A phenylalanine sits on a loop of the target, a DUF3562 domain-containing protein from Actinomycetes, among valine, leucine and proline side chains bordered by charged ones. This is the site for a 121-residue nanobody. Every structure here is predicted, and every verdict on binding is computed from those structures rather than measured.

Target sequence: MAVETREEDAIRGVVERLTSAYEKTCTPEQVEAAVGTAHAAFSERPVRDFVPVLVERKARALLNEAQG

Starting nanobody: QVQLVESGGGLVQAGGSLRLSCAASGFTFSSSDMGWYRQAPGKQRELVAAILNDGMTHYADFVKGRFTISRGNAKNTVYLQMNSLSVEDTAVYYCATFDVERLENYSDIYWGQGTQVTVSS

Structure prediction before any mutation:
């Protein structure tokens, strides 16, 4: 309930922000997939403090590349 | 050698504001990730805010829009504007630099000496 719930809430926030930011170019499903891929890439990080910002950065890069 | 020197702490009444500064040297500031952590007596050091080298910012949940992190690359300085302070914000505040992409352990973080913030009711 404690640590994972806060990280999960932060990741939900990332999805919401990116869905809005990419609404003209990406579906909500595409945003969720990019965020999920990005989140999984950091699953092994012992320090979790920056996982949400790293996920957001990586998800944006994934979405931008898809528009290429 | 990496040096981080915090300033701007002090005693402030609840509801008040403080602006913390961190002067940095010994590394390429403009390409570095920066952050503020805090530690209250008997508690673990916790992240307050970060500003990455690309300008992305991140805030802990407890900040709730009250604090703003910023950086002045020309001055090699990172700032934390703290508004609407409450007693729960009383702590030593530490400037930090790190490489967020390579960070594996808290021992990979470079820390300043800290500046005391005390919020009175």

Numbering runs sequentially along each chain, not by an antibody scheme. That phenylalanine is target F50, and at the start it is surrounded by the binder's framework residues Y37 and L47, by A50 in the CDR2 loop, and by F98, V100 and L103 in the CDR3 loop. Other CDR2 residues lie against the target helix that bears P52, V53, E56 and R57. Every swap is made in the binder, and each design is compared with its parent, the best design so far.

Does the F98R variant weaken or strengthen the binder's association with the target?

Prediction: It weakens it. In the parent, F98 of CDR3 rests against target F50, whereas the arginine variant cannot be placed on the target with confidence. A flexible, charged side chain is probably a poor substitute for a ring beside another nonpolar ring. The starting design remains the parent.

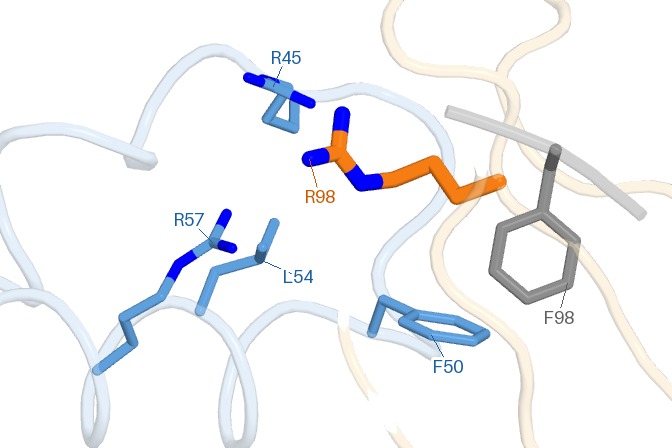
F98R is shown with the old side chain in gray, the new one in orange, and target R45, F50, L54 and R57 in blue. The close-ups each come from a single predicted structure, whose polar contacts are dashed; the description keeps to bonds found in a majority of the models.

Does binding to the target get worse or better with H58W?

Prediction: Most likely neither. H58 in CDR2 lies against target P52 and V53. Tryptophan keeps both contacts and also reaches target E56, but binder L47 loses touch with target D49, and binder A50 with target F50. The gain and the losses may cancel, and the swap is not kept.

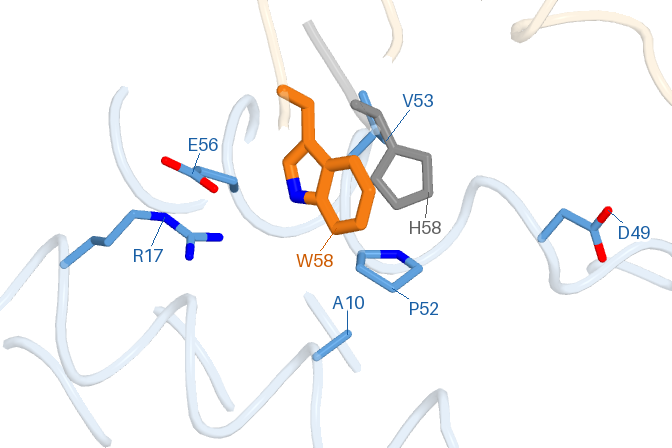
H58W is shown near target P52, V53 and E56.

True or false: M56F+H58Y+E104R would cost the binder some of its binding to the target.

Prediction: False; it is expected to gain binding. In CDR2, F56 takes over methionine's contacts with target V53, E56 and R57, and Y58 takes over histidine's with target P52 and V53. The new rings may cover the same stretch of helix more fully. In CDR3, E104 only grazes target P46 and V47, while R104 leans on target R45 and P46, at the price of bringing two positive charges together.

Elsewhere, binder D61 gains a salt bridge to target R17, while the contacts of binder L47 with target D49 and binder A50 with target F50 disappear. This design alone cannot divide the credit. All three swaps go forward in the new parent.

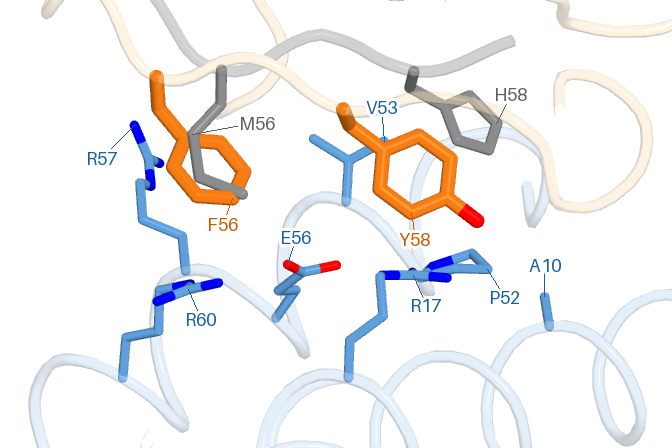
M56F and H58Y are shown with target P52, V53, E56 and R57.

Does L52W+F56L+I109T show enhanced predicted affinity over the parent?

Prediction: No, greatly diminished. In the parent's CDR2, L52 touches target V53 and R57, and F56 covers both along with target E56. I109 in CDR3 just brushes target F50. The variant has no reliable modelled position. Tryptophan might crowd the helix and leucine might cover too little of it, but the effects cannot be separated. The parent stays.

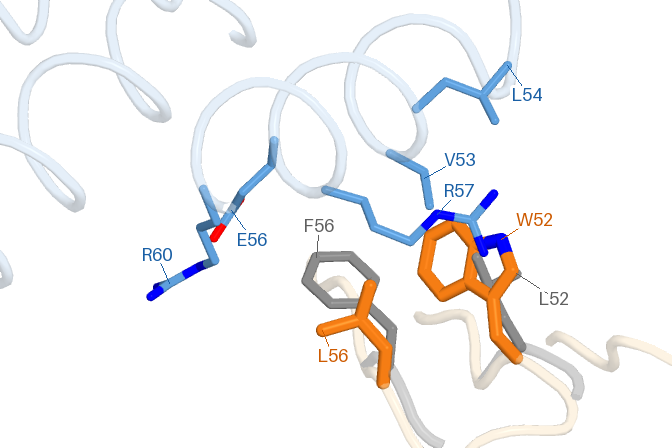
L52W and F56L are shown near target V53, E56 and R57, with the variant laid onto the earlier design's pose.

Would Y59F make a stronger or a weaker candidate for binding the target?

Prediction: Neither; it seems equivalent. This CDR2 residue makes only glancing contact with target R17, whether it is tyrosine or phenylalanine. The hydroxyl group therefore appears to do little at the interface. Y59 remains.

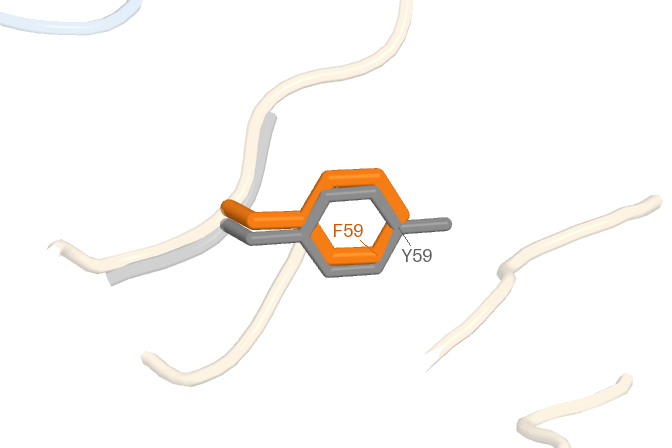
Y59F is shown with no target residue close enough to be drawn.

Should the V100F variant be expected to bind the target worse than the parent?

Prediction: Yes, worse. V100 in CDR3 nestles against target F50 and L54 and makes a backbone hydrogen bond to target R45. Phenylalanine keeps target L54 and reaches R57, but gives up both F50 and the hydrogen bond. Binder Y37 also loses its hydrogen bond to target D49, and binder E101 its salt bridge to target R45. The ring seems too large for valine's place, disturbing its neighbours, and the swap is dropped.

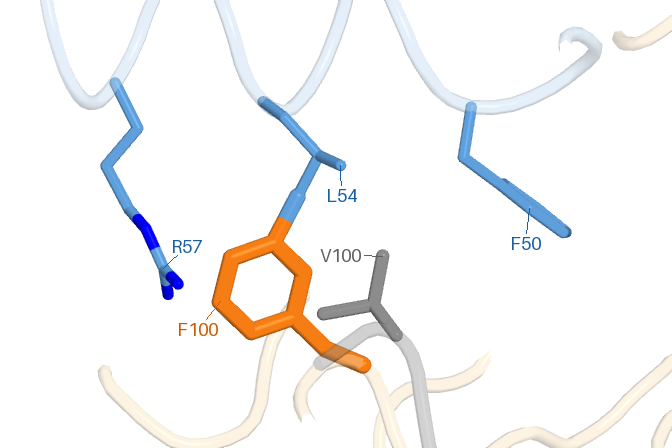
V100F is shown with target F50, L54 and R57.

Does F56W weaken or strengthen the binder's association with the target?

Prediction: It weakens it. F56 in CDR2 spans target V53, E56 and R57, but tryptophan retains only E56. Binder D61 trades its salt bridge to target R17 for a position near the like-charged target D9. Binder E101 loses its bridge to target R45 and binder R104 its contact with target P46, although binder L47 regains target D49. Such scattered changes suggest that the larger ring shifts the whole binder. F56 stays.

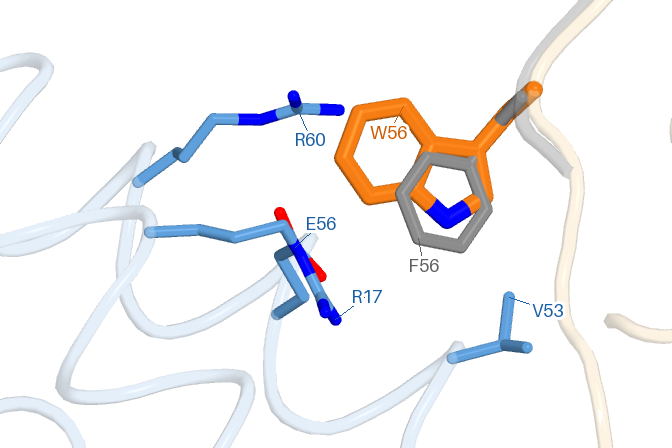
F56W is shown near target V53, E56 and R60, with the old binder laid onto the new pose.

Does binding get worse or better with L52Q+Y58L+E101Q?

Prediction: Far worse, most likely. In the parent, L52 meets target V53 and R57, Y58 meets target P52 and V53, and E101 of CDR3 forms salt bridges with target R45 and R57. The swaps make a nonpolar contact polar, remove a ring and neutralize a charge. Any of these could hurt, and no trustworthy model of the complex emerges to show what replaces the old contacts. None is kept.

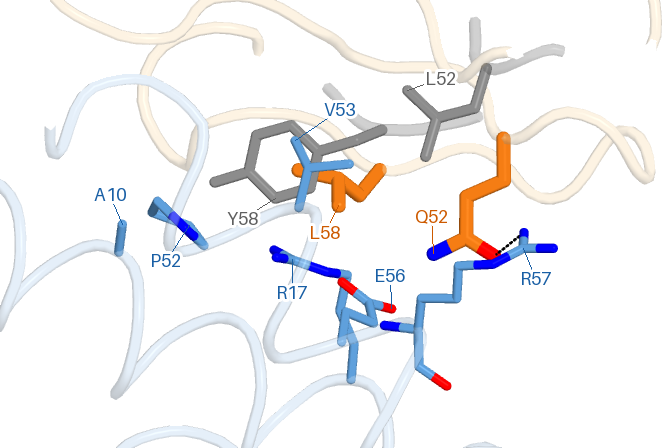
Y58L and L52Q are shown with target P52, V53, E56 and R57.

True or false: D54S+Y58R+F98Y would cost the binder some of its binding.

Prediction: True, and the computed loss is large. The parent's D54 in CDR2 pairs with target R57, Y58 rests on target P52 and V53, and F98 on target F50. The variant's placement is uncertain, so only chemistry offers clues. Serine cannot form the salt bridge, arginine adds positive charge near an arginine-rich surface, and tyrosine brings a hydroxyl to a nonpolar contact. No single swap can be blamed, and the parent stands.

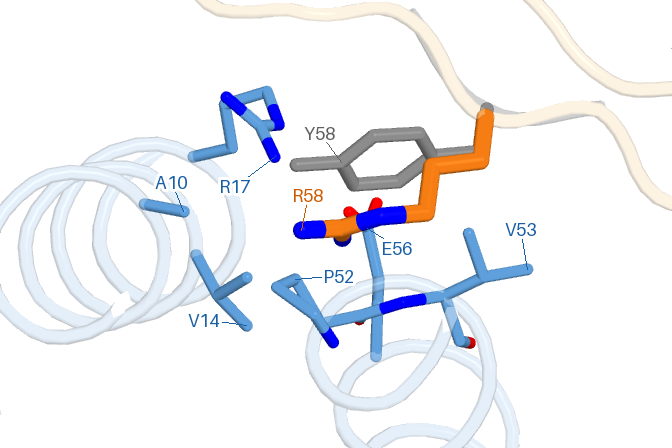
Y58R is shown near target R17, P52, V53 and E56, with the variant laid onto the earlier design's pose.

Does L52Y+E101L+Y106H show enhanced modelled affinity over the parent?

Prediction: No, sharply diminished. The swaps put a bulkier residue where L52 meets target V53 and R57, and remove the charge with which E101 engages target R45 and R57. They also replace Y106 of CDR3, which lies against target V47 and D49 and hydrogen-bonds to the latter. With no dependable arrangement of the two proteins, the contacts cannot say which change matters. The design is set aside.

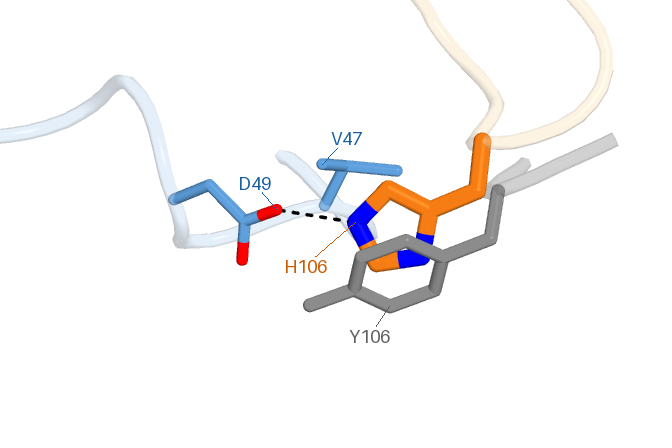
Y106H is shown with target V47 and D49.

Would Y106H alone make a stronger or a weaker candidate for binding the target?

Prediction: Stronger, it seems. Histidine keeps the contact with target V47 and the hydrogen bond to target D49, though it no longer presses against that aspartate. Binder R104 also ceases to sit close to the like charge of target R45. The smaller ring may preserve the useful bond while letting CDR3 settle more comfortably. This points to L52Y, E101L or the combination as the source of the previous design's loss. H106 joins the parent.

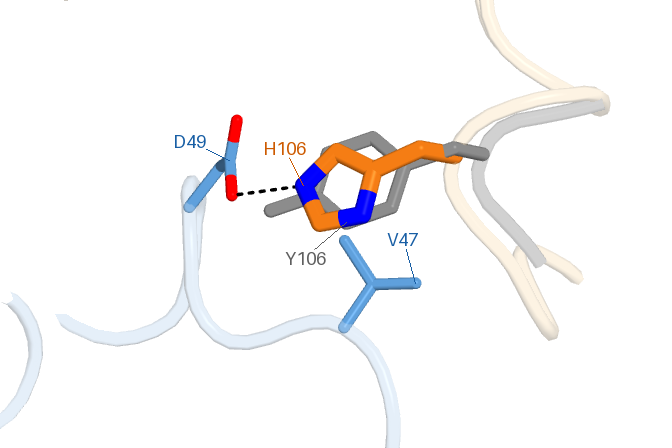
Y106H is shown beside target V47 and D49.

Should L103I be expected to bind the target worse than the parent?

Prediction: No, it should bind better. Leucine and isoleucine at this CDR3 position both touch target V47 and F50, so the local contacts do not explain the gain. Farther away, the binder's framework residues Q44 and R45 gain backbone hydrogen bonds to target R6. Isoleucine branches closer to the backbone and may subtly alter how the binder sits. I103 is carried forward.

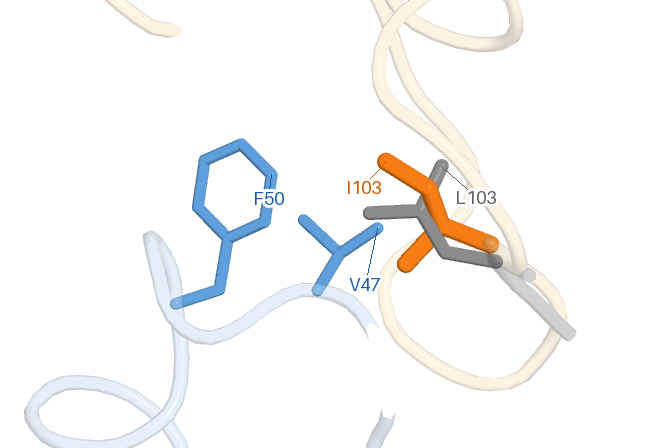
L103I is shown with target V47 and F50.

Does Y58H weaken or strengthen the binder's association with the target?

Prediction: It weakens it greatly. In this parent, Y58 lies across target P52, V53 and E56. Histidine, the starting residue, keeps the first two and hydrogen-bonds to E56 instead of resting on it. Binder Q44 loses its backbone bond to target R6, and binder R104 again approaches the positive charge of target R45. The new hydrogen bond apparently cannot make up for tyrosine's fit, which suggests that H58Y contributes to the earlier three-swap gain.

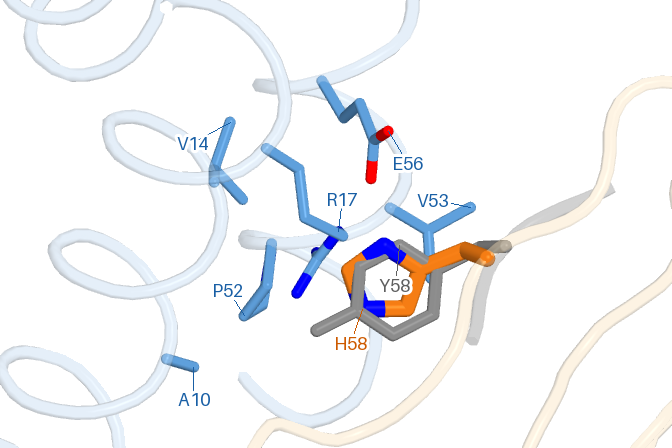
Y58H is shown near target P52, V53 and E56.

Does binding get worse or better with Y58I?

Prediction: Much worse, most likely. Without the flat ring over target P52, V53 and E56, the binder finds no convincing position. Nonpolar character alone thus seems insufficient here. Nor does ring size seem to be the whole story, since tryptophan only matches histidine in the starting design. Tyrosine's particular shape, perhaps with its hydroxyl, appears to suit this patch, and it stays.

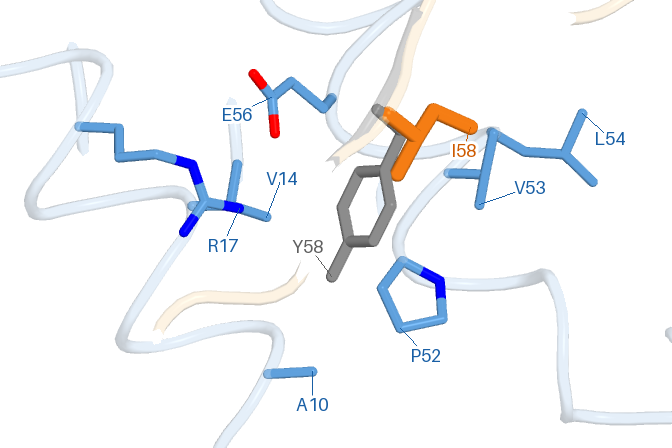
Y58I is shown near target P52, V53 and E56, with the variant laid onto the earlier design's pose.

True or false: Y59H would cost the binder some of its binding.

Prediction: False; binding is expected to be retained. In the current parent, Y59 makes a backbone hydrogen bond to target R17, which histidine only skims. The backbone bonds from binder Q44 and R45 to target R6 vanish too. These outlying bonds may count for little, which also cautions against crediting them for the gain from L103I. The parent is unchanged.

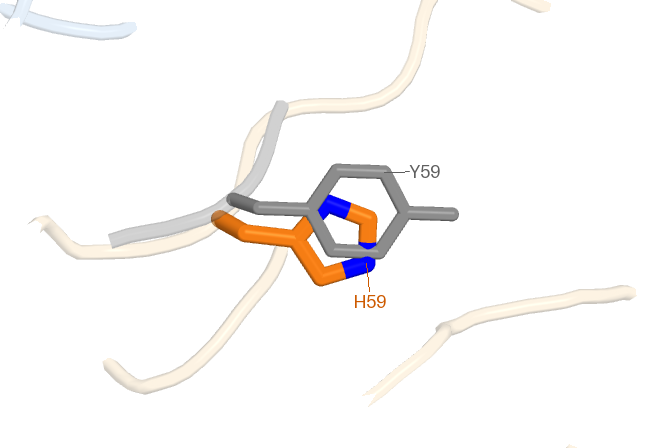
Y59H is shown with no target residue near enough to appear.

Does D54Y show enhanced predicted affinity over the parent?

Prediction: No, diminished. D54 in CDR2 forms a salt bridge with target R57, while tyrosine finds no lasting contact with the target. The lost charge pair is the likeliest cause, and D54 stays.

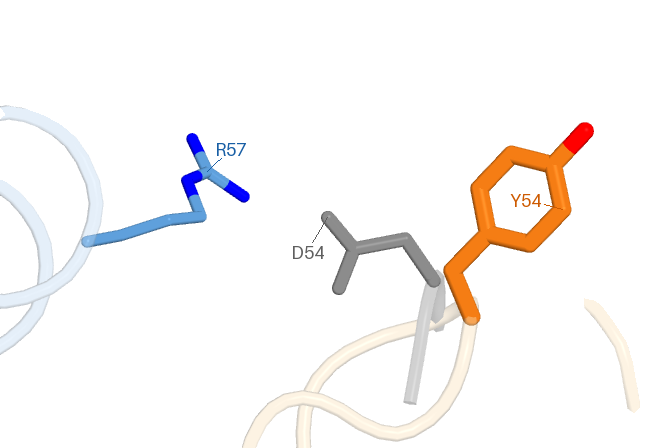
D54Y is shown with target R57.

The best design overall carries M56F+H58Y+L103I+E104R+Y106H. It is predicted to bind far better than the starting nanobody, with moderate confidence in the modelled interface.

Final nanobody: QVQLVESGGGLVQAGGSLRLSCAASGFTFSSSDMGWYRQAPGKQRELVAAILNDGFTYYADFVKGRFTISRGNAKNTVYLQMNSLSVEDTAVYYCATFDVERIRNHSDIYWGQGTQVTVSS

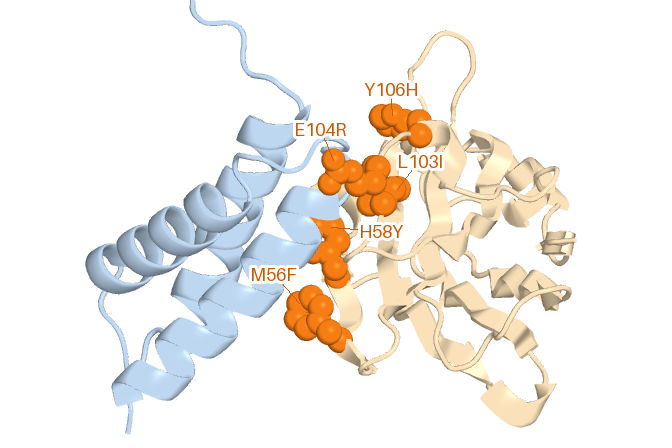
The whole final complex is shown with the target in pale blue, the binder in pale orange, and the side chains that differ from the start as orange spheres.

The predictions favor a binder that surrounds target F50 with closely fitting nonpolar side chains: phenylalanine at 98, a compact valine at 100 and isoleucine at 103, supported by framework Y37 and L47. Beside them, histidine at 106 is preferred to tyrosine as a partner for target V47 and D49. Against the target helix from P52 to R57, they favor phenylalanine at binder position 56 and especially tyrosine at 58. An acidic residue at 54 suits target R57. Binder L52 and E101 also look worth keeping, although they, like R104, are only ever changed alongside other residues.

Position 59 tolerates both alternative rings tried. What the predictions discourage is extra bulk at 56 or 100, arginine at 98, histidine or an aliphatic side chain at 58, and the loss of the acidic side chains that pair with the target's arginines.